# Substitutions in a minibinder against a Streptomyces primase/polymerase domain

A phenylalanine on a β-strand is the landmark of this site, which also takes in a helix and several loops bearing charged and aromatic side chains. The target is a DNA primase/polymerase bifunctional N-terminal domain-containing protein from Streptomyces, possibly just one domain of it, and the binder is a 63-residue miniprotein.

Target sequence: MEDAVQVSGWERQLAVAYWLLSAARDRDVARREWLTHGAALLACGGIFSAVRMPGDLVRAAAQTADEAEVNGFLRRALDGGPVIHSRYADHYYVLVPGSTAWRRPPRAFPGLECLGRDCFLGVPAVDRTEPKGRAYWAVPMDSPGELCDPRLVWAVVRLAQQRHRAAEAAEPADERT

Starting binder: MKEELIKEAREIAKELKKKGKLSKKKAEKFIDLLAELILEFNGDPDKIPYGDFFEIDAFKVER

This is the structural model for those sequences.
């Protein structure tokens, strides 16, 4: 039983890695990039696209700046779908089907963008799940090809807009005093 | 050698910061340069003088 559980978890991670390598321009180079520094550049628009969410958008939706609490919020709001956190750029990349249509960003979050065809994304190695370094999986991909439902992604955006507007209304009153 | 790789990568990263995208040839070169830089530093991010490409997490390619 323990061997079967251990093998299953390892086999799933390996399958996720192989699936992601389908987006590599050169699979051997991407493997080296993962092995040596933990992230590889993969092409969007084929097997997946990515919605770039500025960190301010995500924190507004989650109503917290604590990284672990933000990741827990994302896991729940996106029903376990995979999310990359590019920590130094302060962007969250929500992985969605490659066919996901681009939408214009709201004025509050101009960095919100769908990266599809003709885009590349730095994707951390599948075992980089701790919030450290340049990039990691804020919500891991649990199975090969598991992607976020775009409807849930837009629900997070809508929630962020509502909570951002509420915070602005309170802030101008404070500034007057 | 390392210095030339770093210089080329920084120039492309500066163009990315300004324009938001790269030509196909430059994108392929940038990907190769990043791979070479990482190998030259044996995957030690503390030793890579990232400069402007430290924050590059994604980019667009012209068709």

All structures and binding outcomes here come from computational prediction, and none is measured. Each variant is built on and compared with the parent, meaning the best design up to that point. Substitutions are always in the binder.

## Ala35→Glu and Val61→Gly

Combining Ala35→Glu in the second helix with Val61→Gly near the C-terminus gives a poorer predicted binder. Neither this variant nor the starting design can be placed reliably on the target, so contacts cannot explain the difference. The starting design remains the parent.

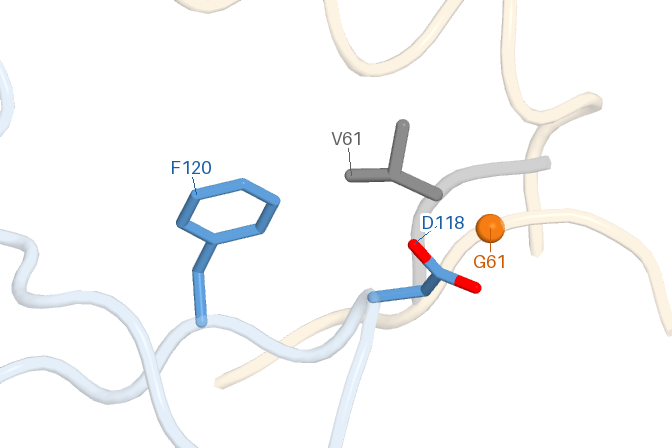
Val61→Gly near target Asp118 and Phe120, with the old side chain in gray, the new residue in orange and target residues in blue. Only one of the repeated predictions is pictured each time, with dashes for its possible hydrogen bonds; the text goes by what most predictions agree on, which may be fewer bonds.

## Ile38→Ala

Ile38→Ala, in the second helix, is predicted to be highly advantageous. The binder now settles into a defined position, with Ala38 against target Arg32 and Glu33 and a backbone hydrogen bond to target Thr36. A methyl group probably lets the two helices approach more closely than branched isoleucine allows. This variant becomes the parent.

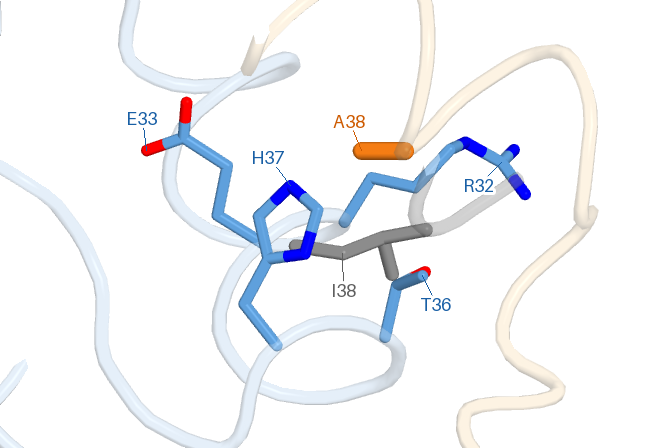
Ile38→Ala beside target Arg32, Glu33, Thr36 and His37.

## Ala35→Ser and Phe54→Tyr

Together, Ala35→Ser and the loop substitution Phe54→Tyr are expected to hurt badly. Ala35 rests on target Val29, which serine only grazes. Phe54 lies against target Tyr88 and Arg134, whereas tyrosine keeps just a faint contact with the arginine. Backbone hydrogen bonds from binder Ala38 and Gly43 to target Thr36 also disappear. Each substitution adds a hydroxyl to a nonpolar contact, and either could be responsible.

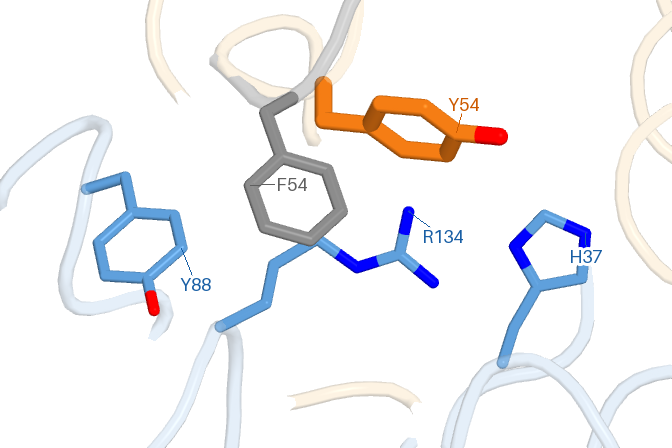
Phe54→Tyr with target His37, Tyr88 and Arg134.

## Asp32→Glu and Ala58→Tyr

The variant carrying Asp32→Glu in the second helix and Ala58→Tyr in the strand is a much poorer predicted binder. Position 32 loses its salt bridge to target Arg25, although binder Glu28 picks one up. Ala58 touches target Tyr93 and Leu121; tyrosine keeps these contacts, reaches target Leu115 and hydrogen-bonds to target Arg52 and Glu113. Meanwhile, binder Ile31 parts from target Leu41, and binder Phe54 from target Tyr88. The ring may gain local contacts at the expense of the overall fit, but its effect is not isolated.

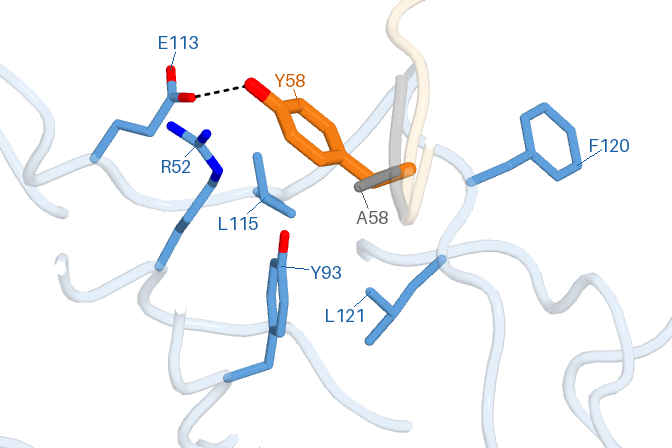
Ala58→Tyr among target Arg52, Tyr93, Glu113, Leu115 and Leu121.

## Phe41→Asn

Phe41→Asn, at the end of the second helix, is predicted to be damaging. Phenylalanine only brushes target Thr36, while asparagine sits against it and hydrogen-bonds to its backbone. However, binder Gly43 and Tyr50 lose their own hydrogen bonds to that threonine, so the new bond seems to displace an arrangement worth more.

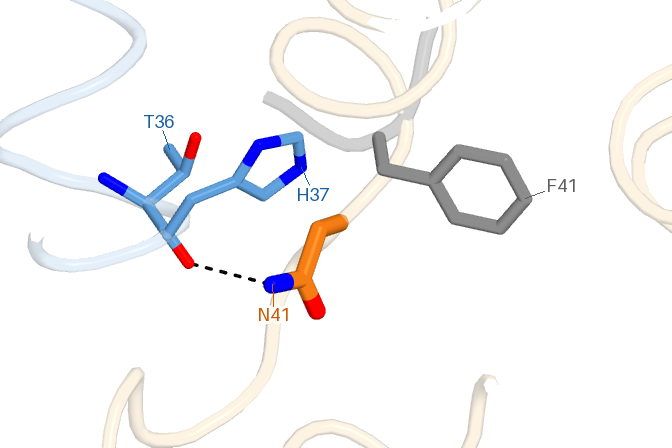
Phe41→Asn next to target Thr36 and His37.

## Ala35→Ile

With Ala35→Ile, the design is a far poorer predicted binder. Alanine fits against target Val29, but the isoleucine variant has no dependable placement at all. Both side chains are nonpolar, which suggests that the trouble is size: there is probably little room between the helices.

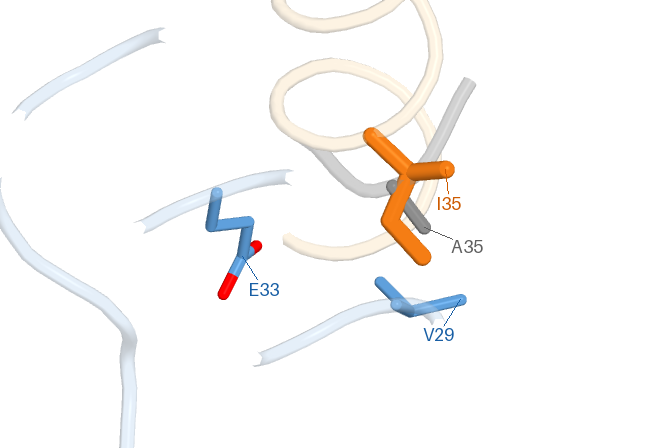
Ala35→Ile facing target Val29 and Glu33.

## Leu37→Pro and Pro45→Tyr

Leu37→Pro paired with Pro45→Tyr is predicted to be severely damaging. In the parent, Leu37 lightly touches target Thr36 and His37, and the loop residue Pro45 leans on that same threonine. The variant's binding position is uncertain. Proline lacks the amide hydrogen that a helix uses and may distort the second helix, though a bulky tyrosine at 45 could also interfere.

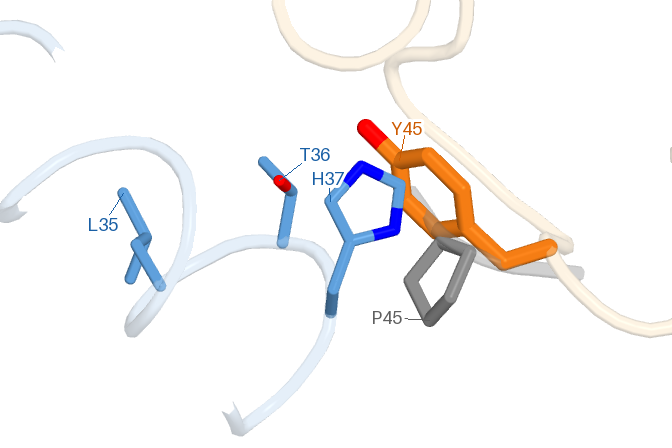
Pro45→Tyr near target Leu35, Thr36 and His37.

## Ile31→Glu

Ile31→Glu, in the second helix, is expected to hurt a great deal. Isoleucine contacts target Arg25, Leu41 and Phe120, the landmark phenylalanine. Glutamate stays against the arginine and forms a salt bridge with it, but leaves the hydrophobic residues. An ion pair is apparently poor compensation for uncovering that nonpolar patch.

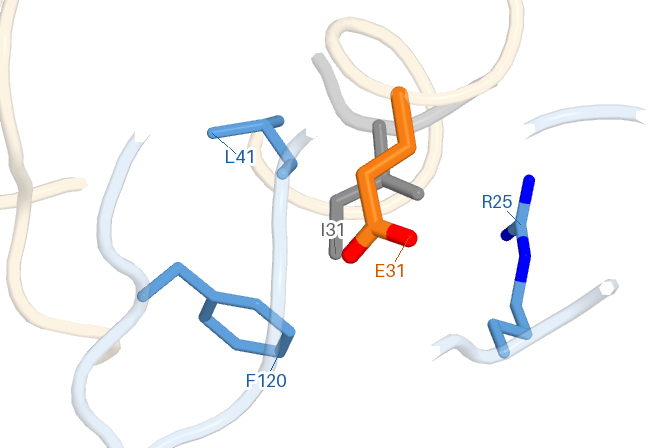
Ile31→Glu with target Arg25, Leu41 and Phe120.

## Phe54→Trp

The substitution Phe54→Trp yields a poorer predicted binder. Tryptophan retains the contacts with target Tyr88 and Arg134 and extends to target His37. At the same time, binder Leu34, Ala38 and Gly43 lose backbone hydrogen bonds to target His37 or Thr36. The larger ring may nudge the binder away from the target helix, a cost that new salt bridges from binder Asp46 do not appear to repay.

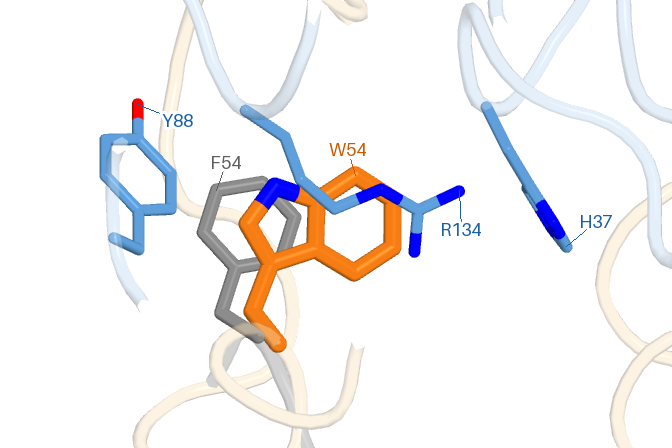
Phe54→Trp alongside target His37, Tyr88 and Arg134.

## Phe59→Met

In the binder's strand, Phe59→Met is expected to help. Methionine preserves both the backbone pairing and the side-chain contact with target Phe120, while giving up target Leu41. Binder Ile31 also leaves that leucine, but binder Phe30 and Leu34 move onto it, and binder Ala35 trades its contact with target Val29 for a backbone hydrogen bond to target Glu33. A flexible side chain plausibly lets the helix seat better than a rigid ring does. Met59 is carried forward.

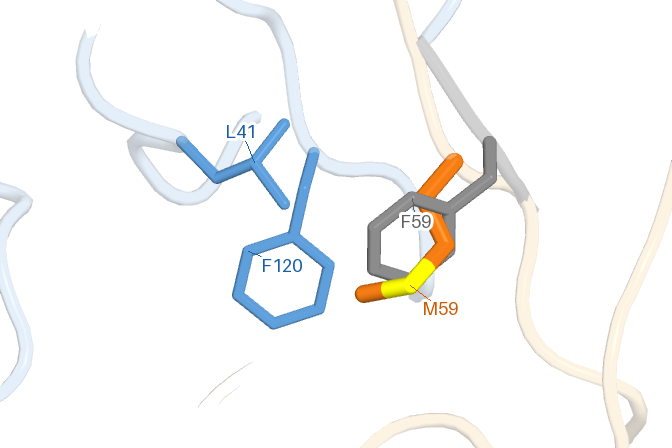
Phe59→Met beside target Leu41 and Phe120.

## Asp57→Phe

Asp57→Phe, just before the strand, is predicted to be damaging. Aspartate nestles among target Ser86, Ala89 and Tyr93 and hydrogen-bonds to target His91 and Tyr93. Phenylalanine holds on to the backbone bond with target Gly122 but lies against target Ala39, Arg134 and Ala135. Abandoning the polar pocket is the likely cost.

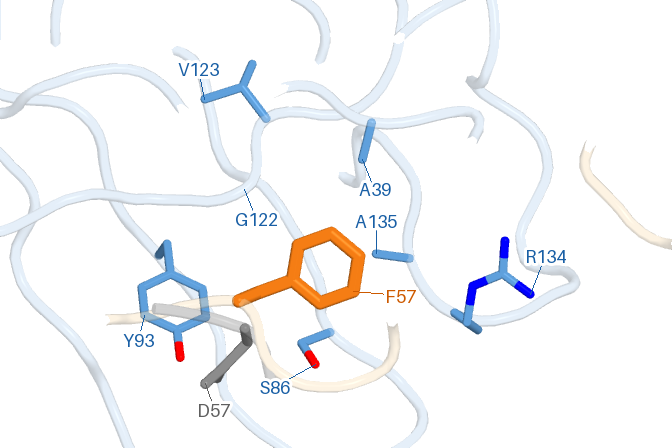
Asp57→Phe among target Ala39, Ser86, Tyr93, Gly122 and Arg134.

## Asn42→Gln and Pro45→Thr

The loop substitutions Asn42→Gln and Pro45→Thr are predicted to be tolerated, with no real gain or loss. Asn42 has no consistent partner and glutamine merely skims target Thr36, while Thr45 rests on that residue as proline does. The contacts hardly change, and the parent is kept.

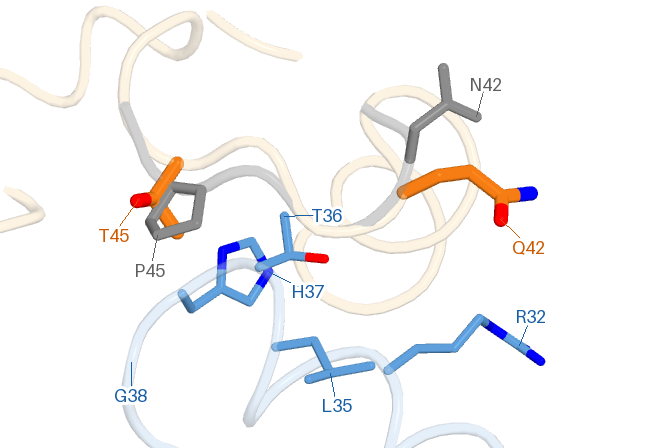
Pro45→Thr and Asn42→Gln near target Arg32, Leu35, Thr36 and His37.

## Ile56→Gln

Ile56→Gln, in the loop before the strand, makes a much poorer predicted binder. The residue's backbone hydrogen bond moves from target Arg134 to target Tyr93, and binder Phe30 and Leu34 come off target Leu41. Because the isoleucine side chain has no steady target contact, its role may be to brace the binder's own loop, though the contacts do not establish this.

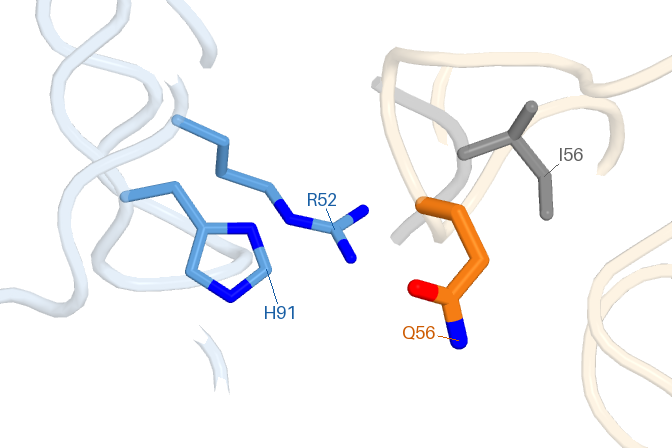
Ile56→Gln with target Arg52 and His91.

## Asn42→Ala and Phe54→Ile

Asn42→Ala together with Phe54→Ile gives a better predicted binder. In this parent Phe54 touches only target Tyr88. Isoleucine also lies against target Arg134 and takes over the backbone hydrogen bond to it from binder Ile56. Position 42 goes from no stable contact to a glancing one with target Thr36. The contacts point toward position 54, but neither substitution is tested alone. Both pass into the new parent.

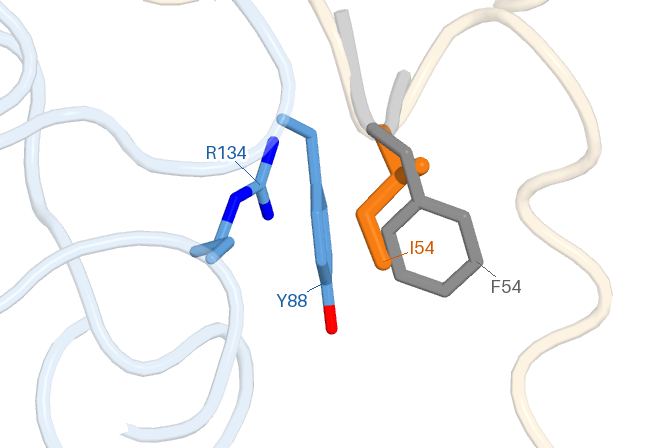
Phe54→Ile next to target Tyr88 and Arg134.

## Ala38→Phe

Ala38→Phe is expected to hurt severely. Alanine fits against target Arg32, Glu33 and Thr36, with a backbone hydrogen bond to the threonine. Phenylalanine contacts target Glu33 and His37 and lacks that bond, while binder Leu34 loses its hydrogen bond to target His37 and its contact with target Leu41. As with isoleucine here, bulk probably holds the helices apart.

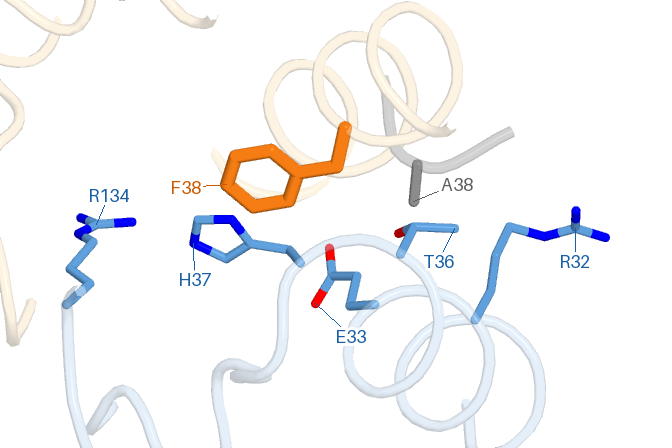
Ala38→Phe facing target Arg32, Glu33, Thr36 and His37.

## Arg63→Lys

At the C-terminus, Arg63→Lys is predicted to be neutral. Arginine forms a salt bridge with target Asp118, whereas lysine finds no lasting partner. An ion pair at a mobile chain end probably contributes little. The parent keeps its arginine.

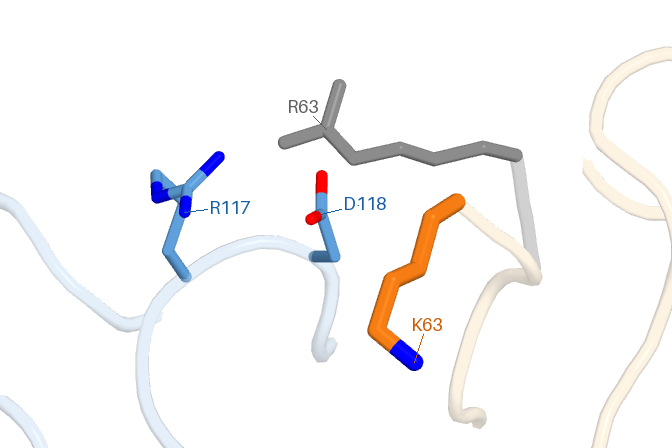
Arg63→Lys near target Arg117 and Asp118.

## Met59→Leu

Met59→Leu is expected neither to help nor to hurt. Methionine touches target Leu41 and Phe120 in the current parent; leucine drops the former but keeps the side-chain contact and backbone pairing with the latter. Either medium-sized hydrophobic residue seems adequate, and Met59 stays.

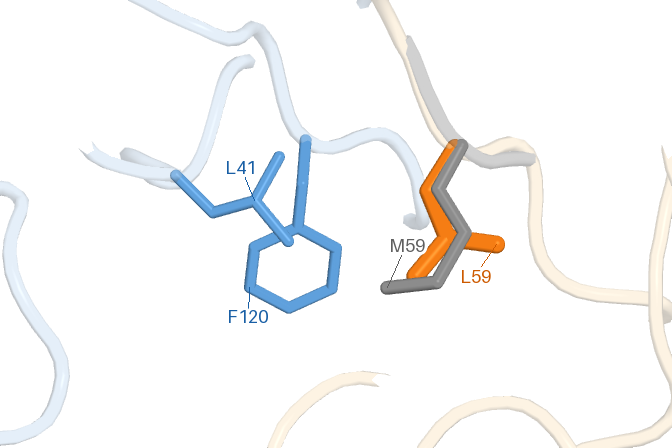
Met59→Leu with target Leu41 and Phe120.

## Val61→Tyr

Val61→Tyr is predicted to be highly damaging. Valine pairs its backbone with target Asp118 and tucks against that residue and target Phe120. With tyrosine, no reliable complex emerges. The ring may be too large for this spot just beyond the paired strands.

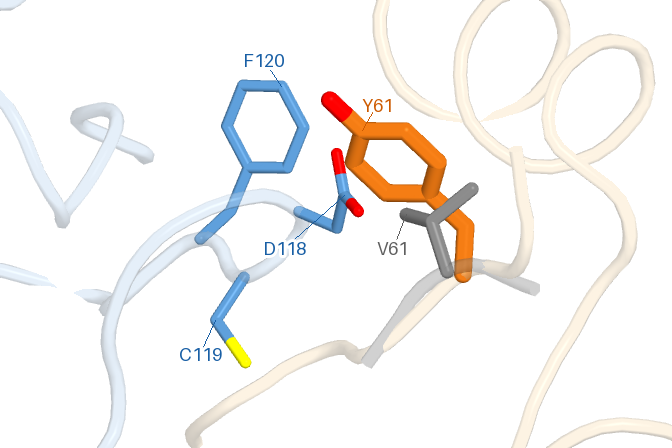
Val61→Tyr beside target Asp118, Cys119 and Phe120.

## Asp32→Ser and Ile54→Phe

Making Asp32→Ser along with Ile54→Phe produces a poorer predicted binder. Serine loses the salt bridge to target Arg25, and binder Glu28 again steps in. Phe54 still touches target Tyr88 and Arg134 but lacks isoleucine's backbone hydrogen bond to the arginine. The result fits a preference for Ile54, for Asp32 or for both.

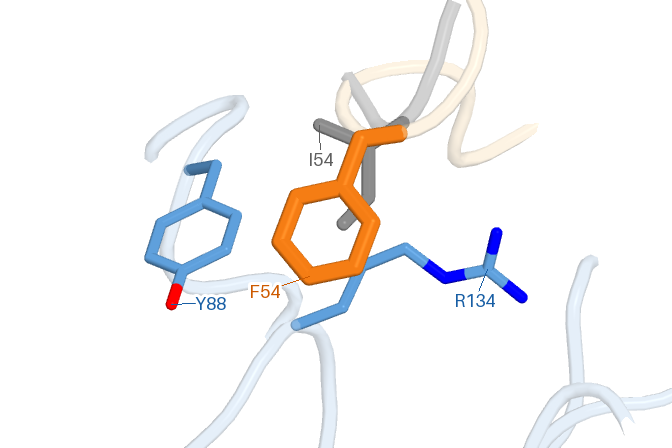
Ile54→Phe alongside target Tyr88 and Arg134.

## The resulting design

The best design of the series carries Ile38→Ala, Asn42→Ala, Phe54→Ile and Phe59→Met. It is a far better predicted binder than the start, and its interface is modelled with confidence.

Final binder: MKEELIKEAREIAKELKKKGKLSKKKAEKFIDLLAELALEFAGDPDKIPYGDFIEIDAMKVER

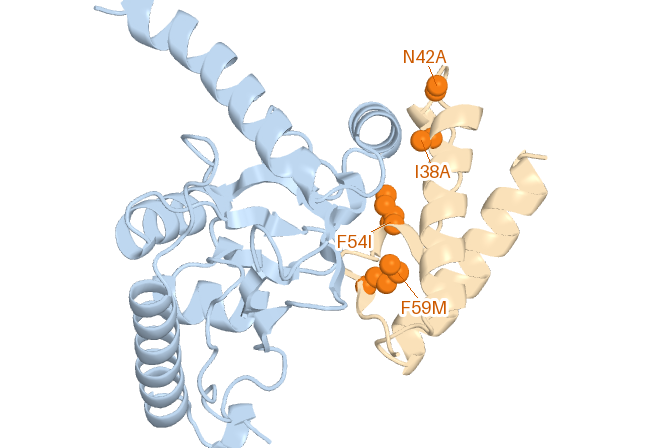
The whole final complex, with the target in pale blue, the binder in pale orange and the side chains that differ from the start as orange spheres.

## What this target wants from a binder

The predictions favor a binder helix that lies close against the target helix around Glu33, Thr36 and His37. Alanine suits binder positions 35 and 38, where the bulkier hydrophobic residues tried are strongly disfavored. Nearby, binder Phe30, Ile31 and Leu34 cover the patch formed by target Leu41 and Phe120, and position 31 is best left nonpolar. Binder Asp32 pairs with target Arg25, although its contribution is never isolated.

The other half of the modelled interface is backbone pairing from binder positions 57, 59 and 61 to target Gly122, Phe120 and Asp118. Here the predictions favor aspartate at 57 for the polar pocket, methionine or leucine at 59, and a compact valine at 61. In the preceding binder loop they favor isoleucine at 56 and probably at 54, which meets target Tyr88 and Arg134. Binder positions 42, 45 and 63 accept modest changes.

The things to avoid are bulk between the helices, charge on the hydrophobic patch and aromatic rings at the backbone-paired positions. A new local contact is not expected to help if it costs the hydrogen bonds and nonpolar packing that seat the rest of the binder.